Shaping a minibinder against an IclR helix-turn-helix protein

The target is an IclR helix-turn-helix domain-containing protein from Halobacteria. Its site has two largely helical patches, one near each end of the sequence, where hydrophobic side chains sit among acidic ones.

Target sequence: MTDINERMVDEWVESTTARERIKEILEETTTYSKVSAIADRARVSEPTTRKYLNELVEEGIGTTEQDGRTTLYKRNQGRLVDRRIEELRTTCSHQELVEAVQEMKESIAEFRETYGVESPEDLVIELEPGDEGWSDIGQWQSTRRNLAIAKAAIQVDEAHRLAEAEV

Starting binder, 72 residues: MKSRKLKVMLKYLKEAIESSKSAEELYEYVEQIMKFYPDEQLEEAVKYLRKRKVSLEEAKEIISKIVRELEQ

Backbone model:
Amino acid sequence: MTDINERMVDEWVESTTARERIKEILEETTTYSKVSAIADRARVSEPTTRKYLNELVEEGIGTTEQDGRTTLYKRNQGRLVDRRIEELRTTCSHQELVEAVQEMKESIAEFRETYGVESPEDLVIELEPGDEGWSDIGQWQSTRRNLAIAKAAIQVDEAHRLAEAEV
Amino acid sequence: MKSRKLKVMLKYLKEAIESSKSAEELYEYVEQIMKFYPDEQLEEAVKYLRKRKVSLEEAKEIISKIVRELEQ
């Protein structure tokens, strides 16, 4: 039971390449971080980490900021959201998106009615052990995120339609 | 797409659920696992369960539900 974290890290390292580990750590990096911090977390040397981080920035997966002469890295949040919107637009028709939005709004309304709260964060405060609501927290949060993405996808479709009609 | 880190974390969470002999032992395992892969939902659940002093079986049930959500 001791050193569970070390065993988990070892298993992860043994089943991945250095590039895969750098990419996974970068995608978890929500605040601008030094190469040394990312290298330590990924169990990769700093020179190799810098190489892969710069490649991932070129690919749009990461983004940089300068702190003096030091380059800091984090995930490209806007790119991740944009990719999710585009994926939805390519797998669903406009009508399917509209129907999905309606279904997700209804699902959220059902959560609110069932639990008498406005948000999943409020639900966490009120839950008792063994309540079915614990699994609903994750579903509510996921639905809320997906709803936002689907709404954005619909607006992107409309913007394209309006821009094309003006020609 | 599930990351390899998440897969490793889920494996160890399932082992902790099966092997723990007390609720506190389970929470200590989950906290150690979260050092490798932090998760806000797990963190909040452990805080809540520890405060309410639930039985081991109730703690296992709740943590298991979260594991199933993470697998989706």

None of these binders was made or assayed, so structures and outcomes alike are predictions. Residues belong to the binder unless marked as the target's.

Initially, binder helices 1 and 2 cover target Met8 and Trp12, while helices 3 and 4 meet target Pro129 and Trp134. Each step modifies the current lead, the best design so far, and only substitutions that yield a new lead carry forward.

Step 1, p.Arg4Leu with p.Gln32Ser, ranks lower than the start. In helix 1, leucine gives up arginine's packing against target Trp12 and its hydrogen bond to the target Ser15 backbone. Position 32 stays marginal, so losing that polar reach may be the cost.

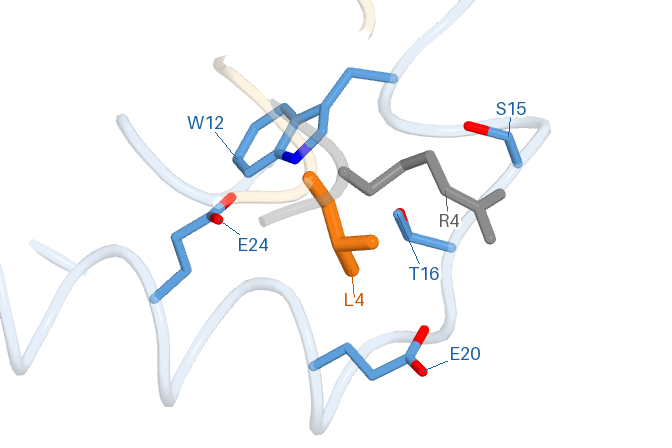
p.Arg4Leu, with the old side chain gray, the new one orange, and target residues including Trp12 and Ser15 blue. Each close-up shows one of several predicted models, with close polar atoms joined by dashes; some don't hold up in repeat predictions, and the text doesn't count them.

Step 2, p.Lys5Leu with p.Leu6Glu, ranks higher and becomes the current lead. Leu5 still rests on target Trp12 but forfeits lysine's salt bridge to target Glu28, which appears dispensable. Position 6 makes no lasting contact either way, while Glu15 gains a salt bridge to target Arg7.

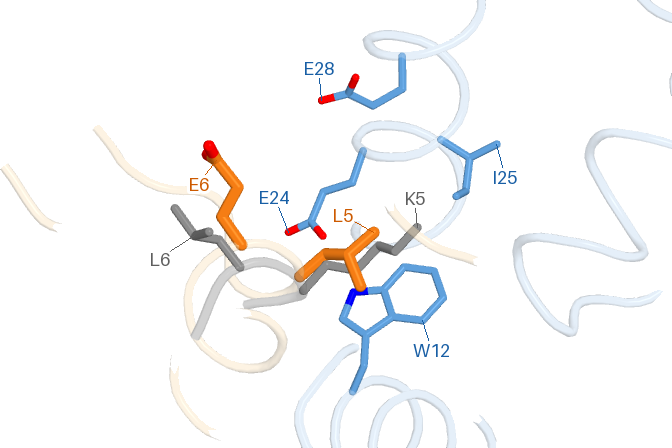
p.Lys5Leu and p.Leu6Glu, with target Trp12, Glu24 and Glu28.

Step 3, p.Ile33Phe with p.Gln41Met, ranks about level, leaving the lead unchanged. In helix 2, Phe33 keeps target Met8 and trades target Ile4 for Asn5. In helix 3, Met41 settles against target Ile137, which glutamine only grazed, without net benefit.

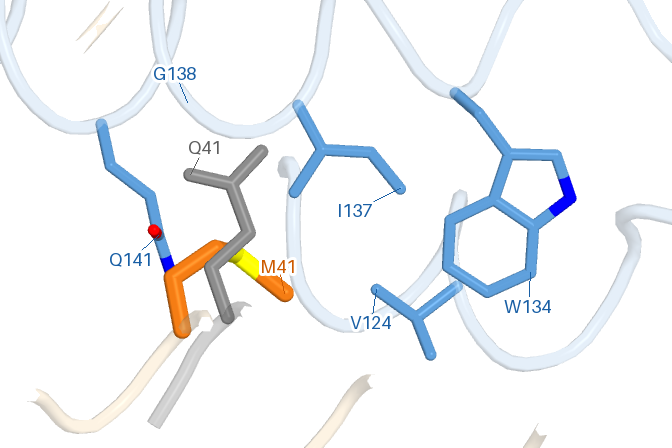
p.Gln41Met near target Trp134, Ile137 and Gly138.

Step 4, p.Pro38Asn with p.Ile62Val, is predicted to bind better and is carried forward. Loop residue Asn38 forms hydrogen bonds with target Glu28, a plausible gain from donors that proline lacks. In helix 4, Val62 preserves the packing against target Pro129 and Trp134.

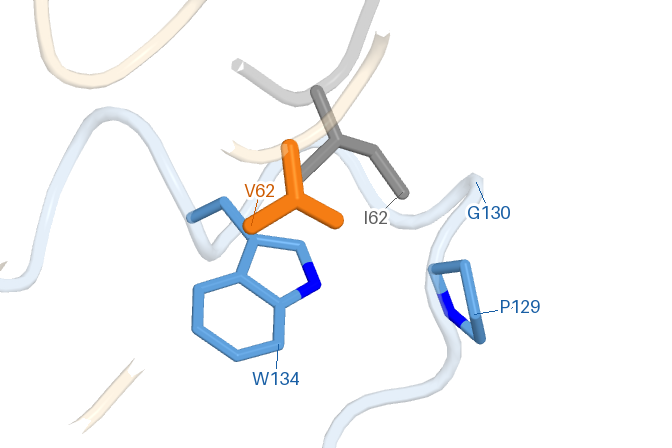
p.Ile62Val beside target Pro129 and Trp134.

Step 5 pairs p.Tyr48Gln with p.Arg52Lys and ranks lower. In helix 3, Gln48 loses tyrosine's contact with target Trp134 and its hydrogen bond to the target Leu127 backbone. Lys52 picks up that backbone and a salt bridge to target Glu128, apparently without compensating.

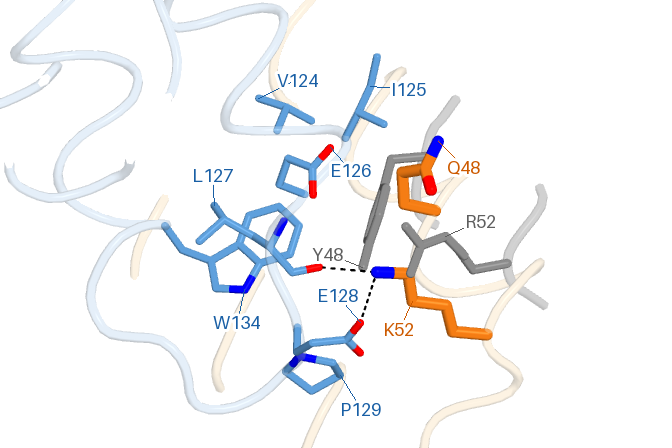
p.Tyr48Gln and p.Arg52Lys, with target Leu127, Glu128 and Trp134.

In step 6, p.Phe36Tyr and p.Glu69Gln rank higher, giving a new lead. The helix 2 ring stays against target Met8, Val9 and Arg41 but leaves target Trp12. Gln69 packs against target Gln139 where glutamate made a hydrogen bond. Shedding negative charge may suit this acidic target, though neither substitution is isolated.

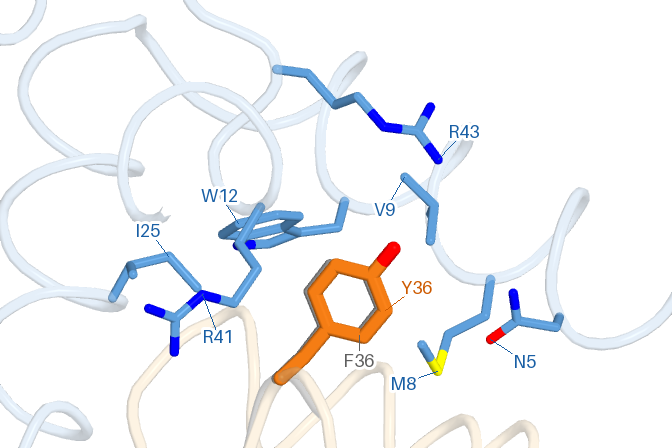
p.Phe36Tyr among target Met8, Val9, Trp12 and Arg41.

Step 7, p.Arg4Ile with p.Glu61Tyr, is predicted to bind worse. Ile4 loses the hydrogen bond to target Ser15 and a salt bridge to target Glu20, again suggesting that arginine's polar tip matters. Tyr61 reaches target Gly130, but Lys65 loses its hydrogen bonds to that loop.

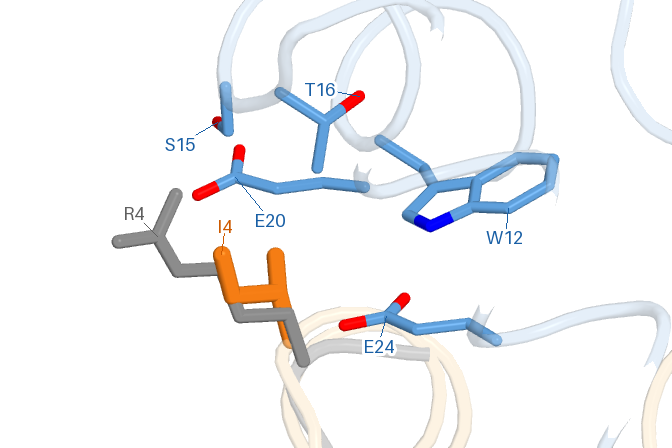
p.Arg4Ile near target Ser15, Thr16 and Glu20.

Step 8, p.Glu15Trp with p.Ala16Ile, ranks far lower. Glu15 touched target Ile4 and paired with target Arg7, whereas tryptophan finds no steady partner. Ile16 now contacts target Ile4, but added hydrophobic bulk seems a poor exchange for the charge pair.

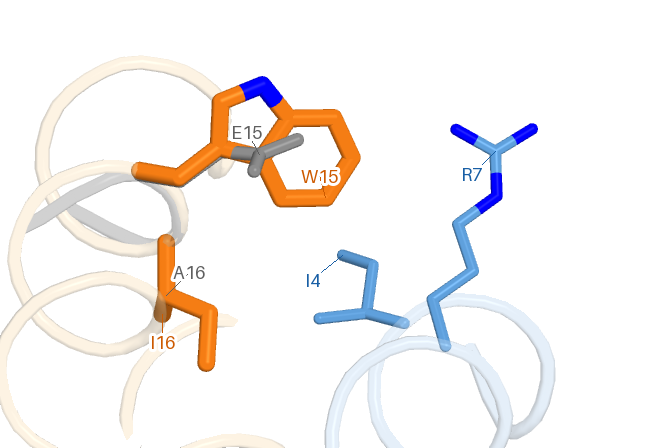
p.Glu15Trp and p.Ala16Ile, with target Ile4 and Arg7.

With p.Tyr36Lys and p.Val54Leu, step 9 is predicted to bind much worse. Lys36 keeps target Met8 and Val9 but loses target Arg41, and its positive charge may fit badly between hydrophobic groups and an arginine. Loop position 54 stays on target Pro129.

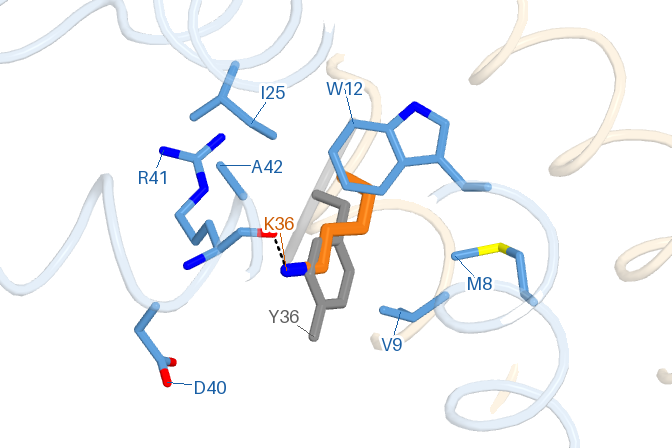
p.Tyr36Lys near target Met8, Val9 and Arg41.

Step 10, p.Ser3Val with p.Ile33Val, ranks much lower. Val3, just before helix 1, loses serine's contact with target Glu24. Val33 still meets target Met8, perhaps less snugly, and neighboring Gln32 leaves target Asn5. Either substitution could be responsible.

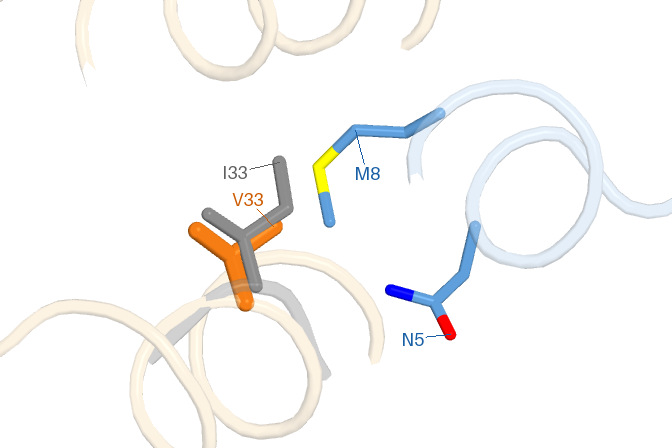
p.Ile33Val beside target Asn5 and Met8.

Step 11 combines p.Leu5Met with p.Val62Phe and ranks far lower. Both positions keep their partners, so their own contacts do not explain the drop. Lys65 loses its hydrogen bonds to the target Gly130 and Asp131 backbones, possibly through crowding by the nearby ring.

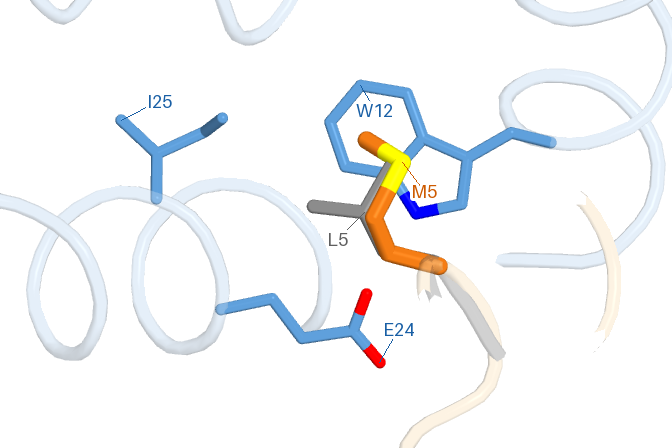
p.Leu5Met with target Trp12, Glu24 and Ile25.

Step 12, p.Tyr36Ala with p.Ala45Val, is predicted to bind far worse. Alanine surrenders the ring's packing against target Met8, Val9 and Arg41, probably leaving a hollow. Val45 gains contact with target Trp134 without rescuing the pair.

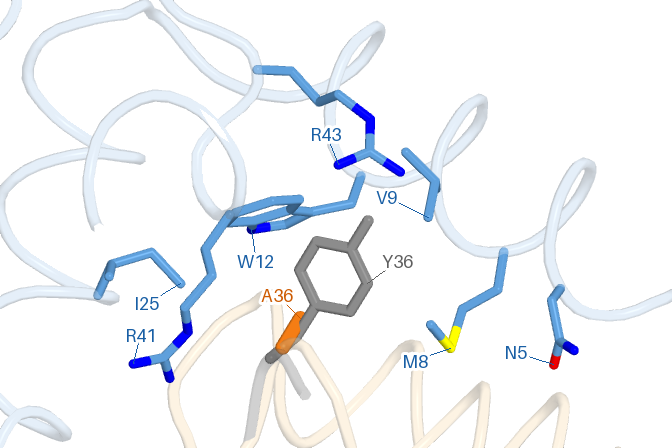
p.Tyr36Ala among target Met8, Val9 and Arg41.

In step 13, p.Ser3Val, p.Glu15Lys and p.Ala16Gly rank far lower. The binder cannot be placed reliably, so its contacts are unknown. Lysine might repel target Arg7, and flexible glycine might destabilize helix 1.

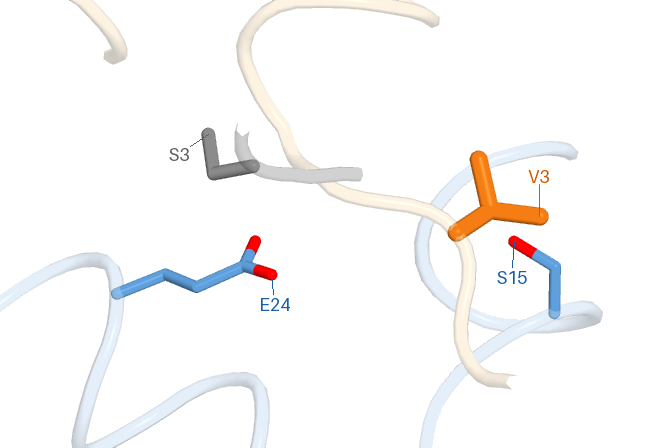
p.Ser3Val, overlaid on the earlier design's pose, near target Ser15 and Glu24.

Step 14, p.Val8Asn with p.Asn38Arg, ranks much lower. Val8 nestled against target Met8, Glu11 and Trp12; asparagine exchanges that packing for a hydrogen bond to the target Met8 backbone. Arg38 also loses the hydrogen bonds to target Glu28, so both changes may hurt.

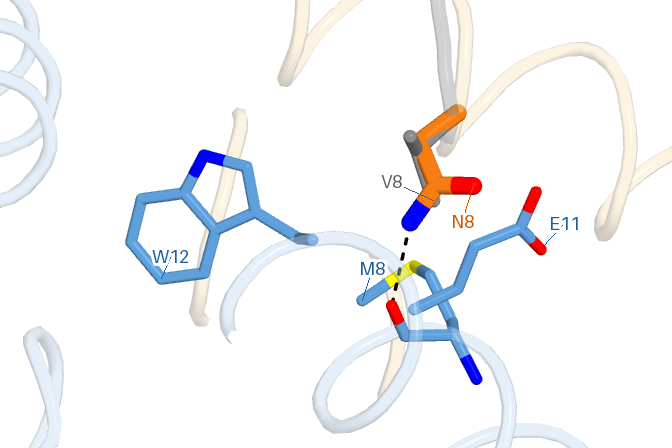
p.Val8Asn with target Met8, Glu11 and Trp12.

Step 15, p.Glu58Tyr with p.Val62Thr, is predicted to bind worse. Both helix 4 positions let go of target Pro129, although Thr62 keeps target Trp134. Lys65 loses its loop hydrogen bonds too, suggesting a looser hold on this patch.

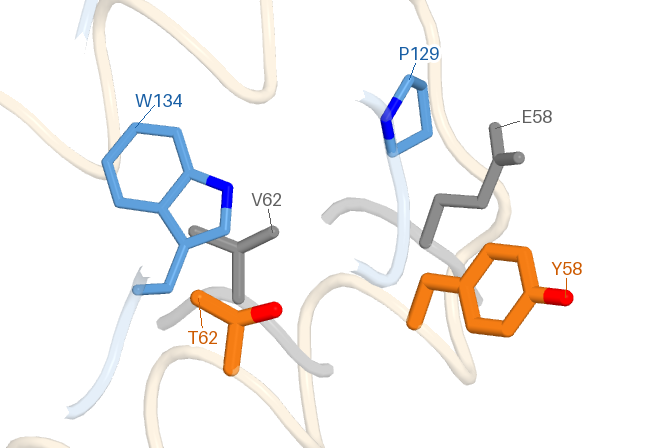
p.Glu58Tyr and p.Val62Thr near target Pro129 and Trp134.

Step 16 joins p.Val8Asn to p.Tyr37Arg and ranks far lower. Arg37 adds a salt bridge to target Glu28, but Asn8 retains only target Met8. Similar drops with different companions suggest that position 8 needs a nonpolar side chain.

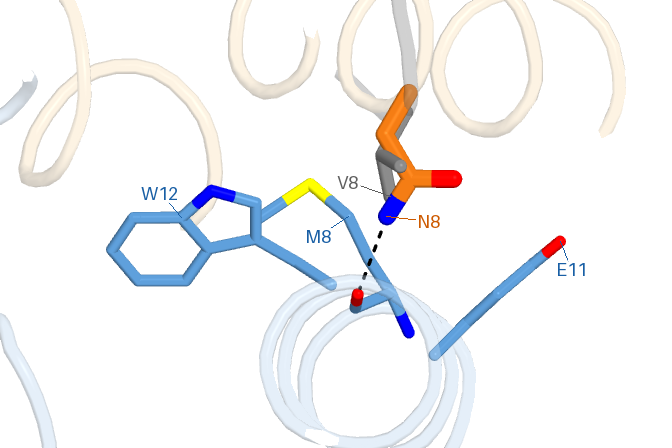
p.Val8Asn beside target Met8, Glu11 and Trp12.

Step 17, with p.Leu5Ile, p.Gln41Met and p.Tyr48Gln, ranks higher and becomes the current lead. Ile5 adds packing against target Glu24. Met41 trades a hydrogen bond to the target Gly138 backbone for broader contact across target Pro120, Glu121, Ile137 and Gln141, while Gln48 shifts to target Val124 and Ile125. Those last two substitutions appeared earlier without a gain, so Ile5 or the combination may be decisive.

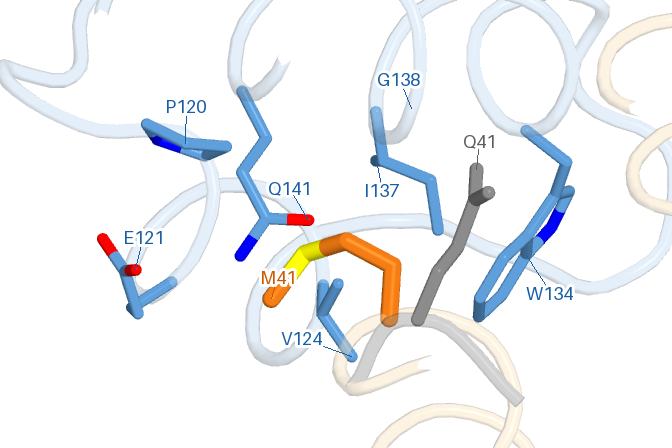
p.Gln41Met among target Pro120, Glu121, Ile137 and Gln141.

Step 18, p.Gln32Ala with p.Ile33Met, is predicted to bind better and is kept. Ala32 largely withdraws from target Asn5, while Met33 stays on target Met8, joined by Met9. Flexible methionine may fit more comfortably, though the contacts do not settle this.

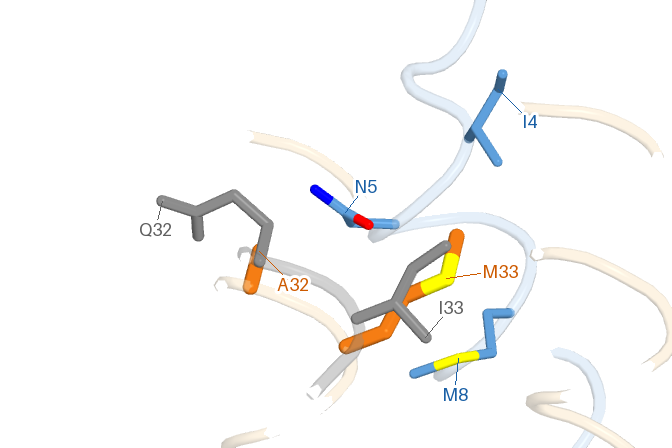
p.Gln32Ala and p.Ile33Met, with target Ile4, Asn5 and Met8.

The step 18 design is the best overall, ranking far higher than the start, with a confidently predicted interface. It carries p.Lys5Ile, p.Leu6Glu, p.Gln32Ala, p.Ile33Met, p.Phe36Tyr, p.Pro38Asn, p.Gln41Met, p.Tyr48Gln, p.Ile62Val and p.Glu69Gln.

Final binder: MKSRIEKVMLKYLKEAIESSKSAEELYEYVEAMMKYYNDEMLEEAVKQLRKRKVSLEEAKEVISKIVRQLEQ

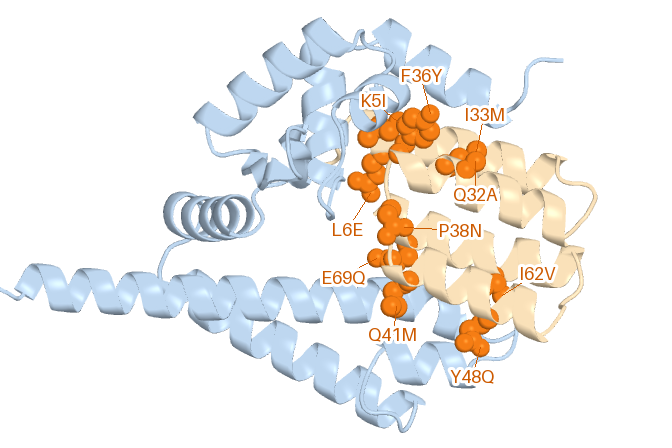
The final complex, with the target pale blue, the binder pale orange and side chains that differ from the start as orange spheres.

The predictions favor a hydrophobic cover over target Met8 and Trp12: branched aliphatic side chains at binder positions 5 and 8, methionine at 33 and an aromatic ring at 36. Around it they favor polar partners, with Arg4 reaching target Ser15 and Glu20, Glu15 facing target Arg7, and Asn38 beside target Glu28. On the other patch, they favor Met41 against target Ile137, a compact Val62 on target Pro129 and Trp134, and Lys65 near target Asp131 and Glu132.

Because substitutions came in groups, these preferences are inferences. The predictions argue against aliphatic replacements at 3 and 4, a polar residue at 8, losing the acid at 15 or the ring at 36, and making 62 bulky or polar.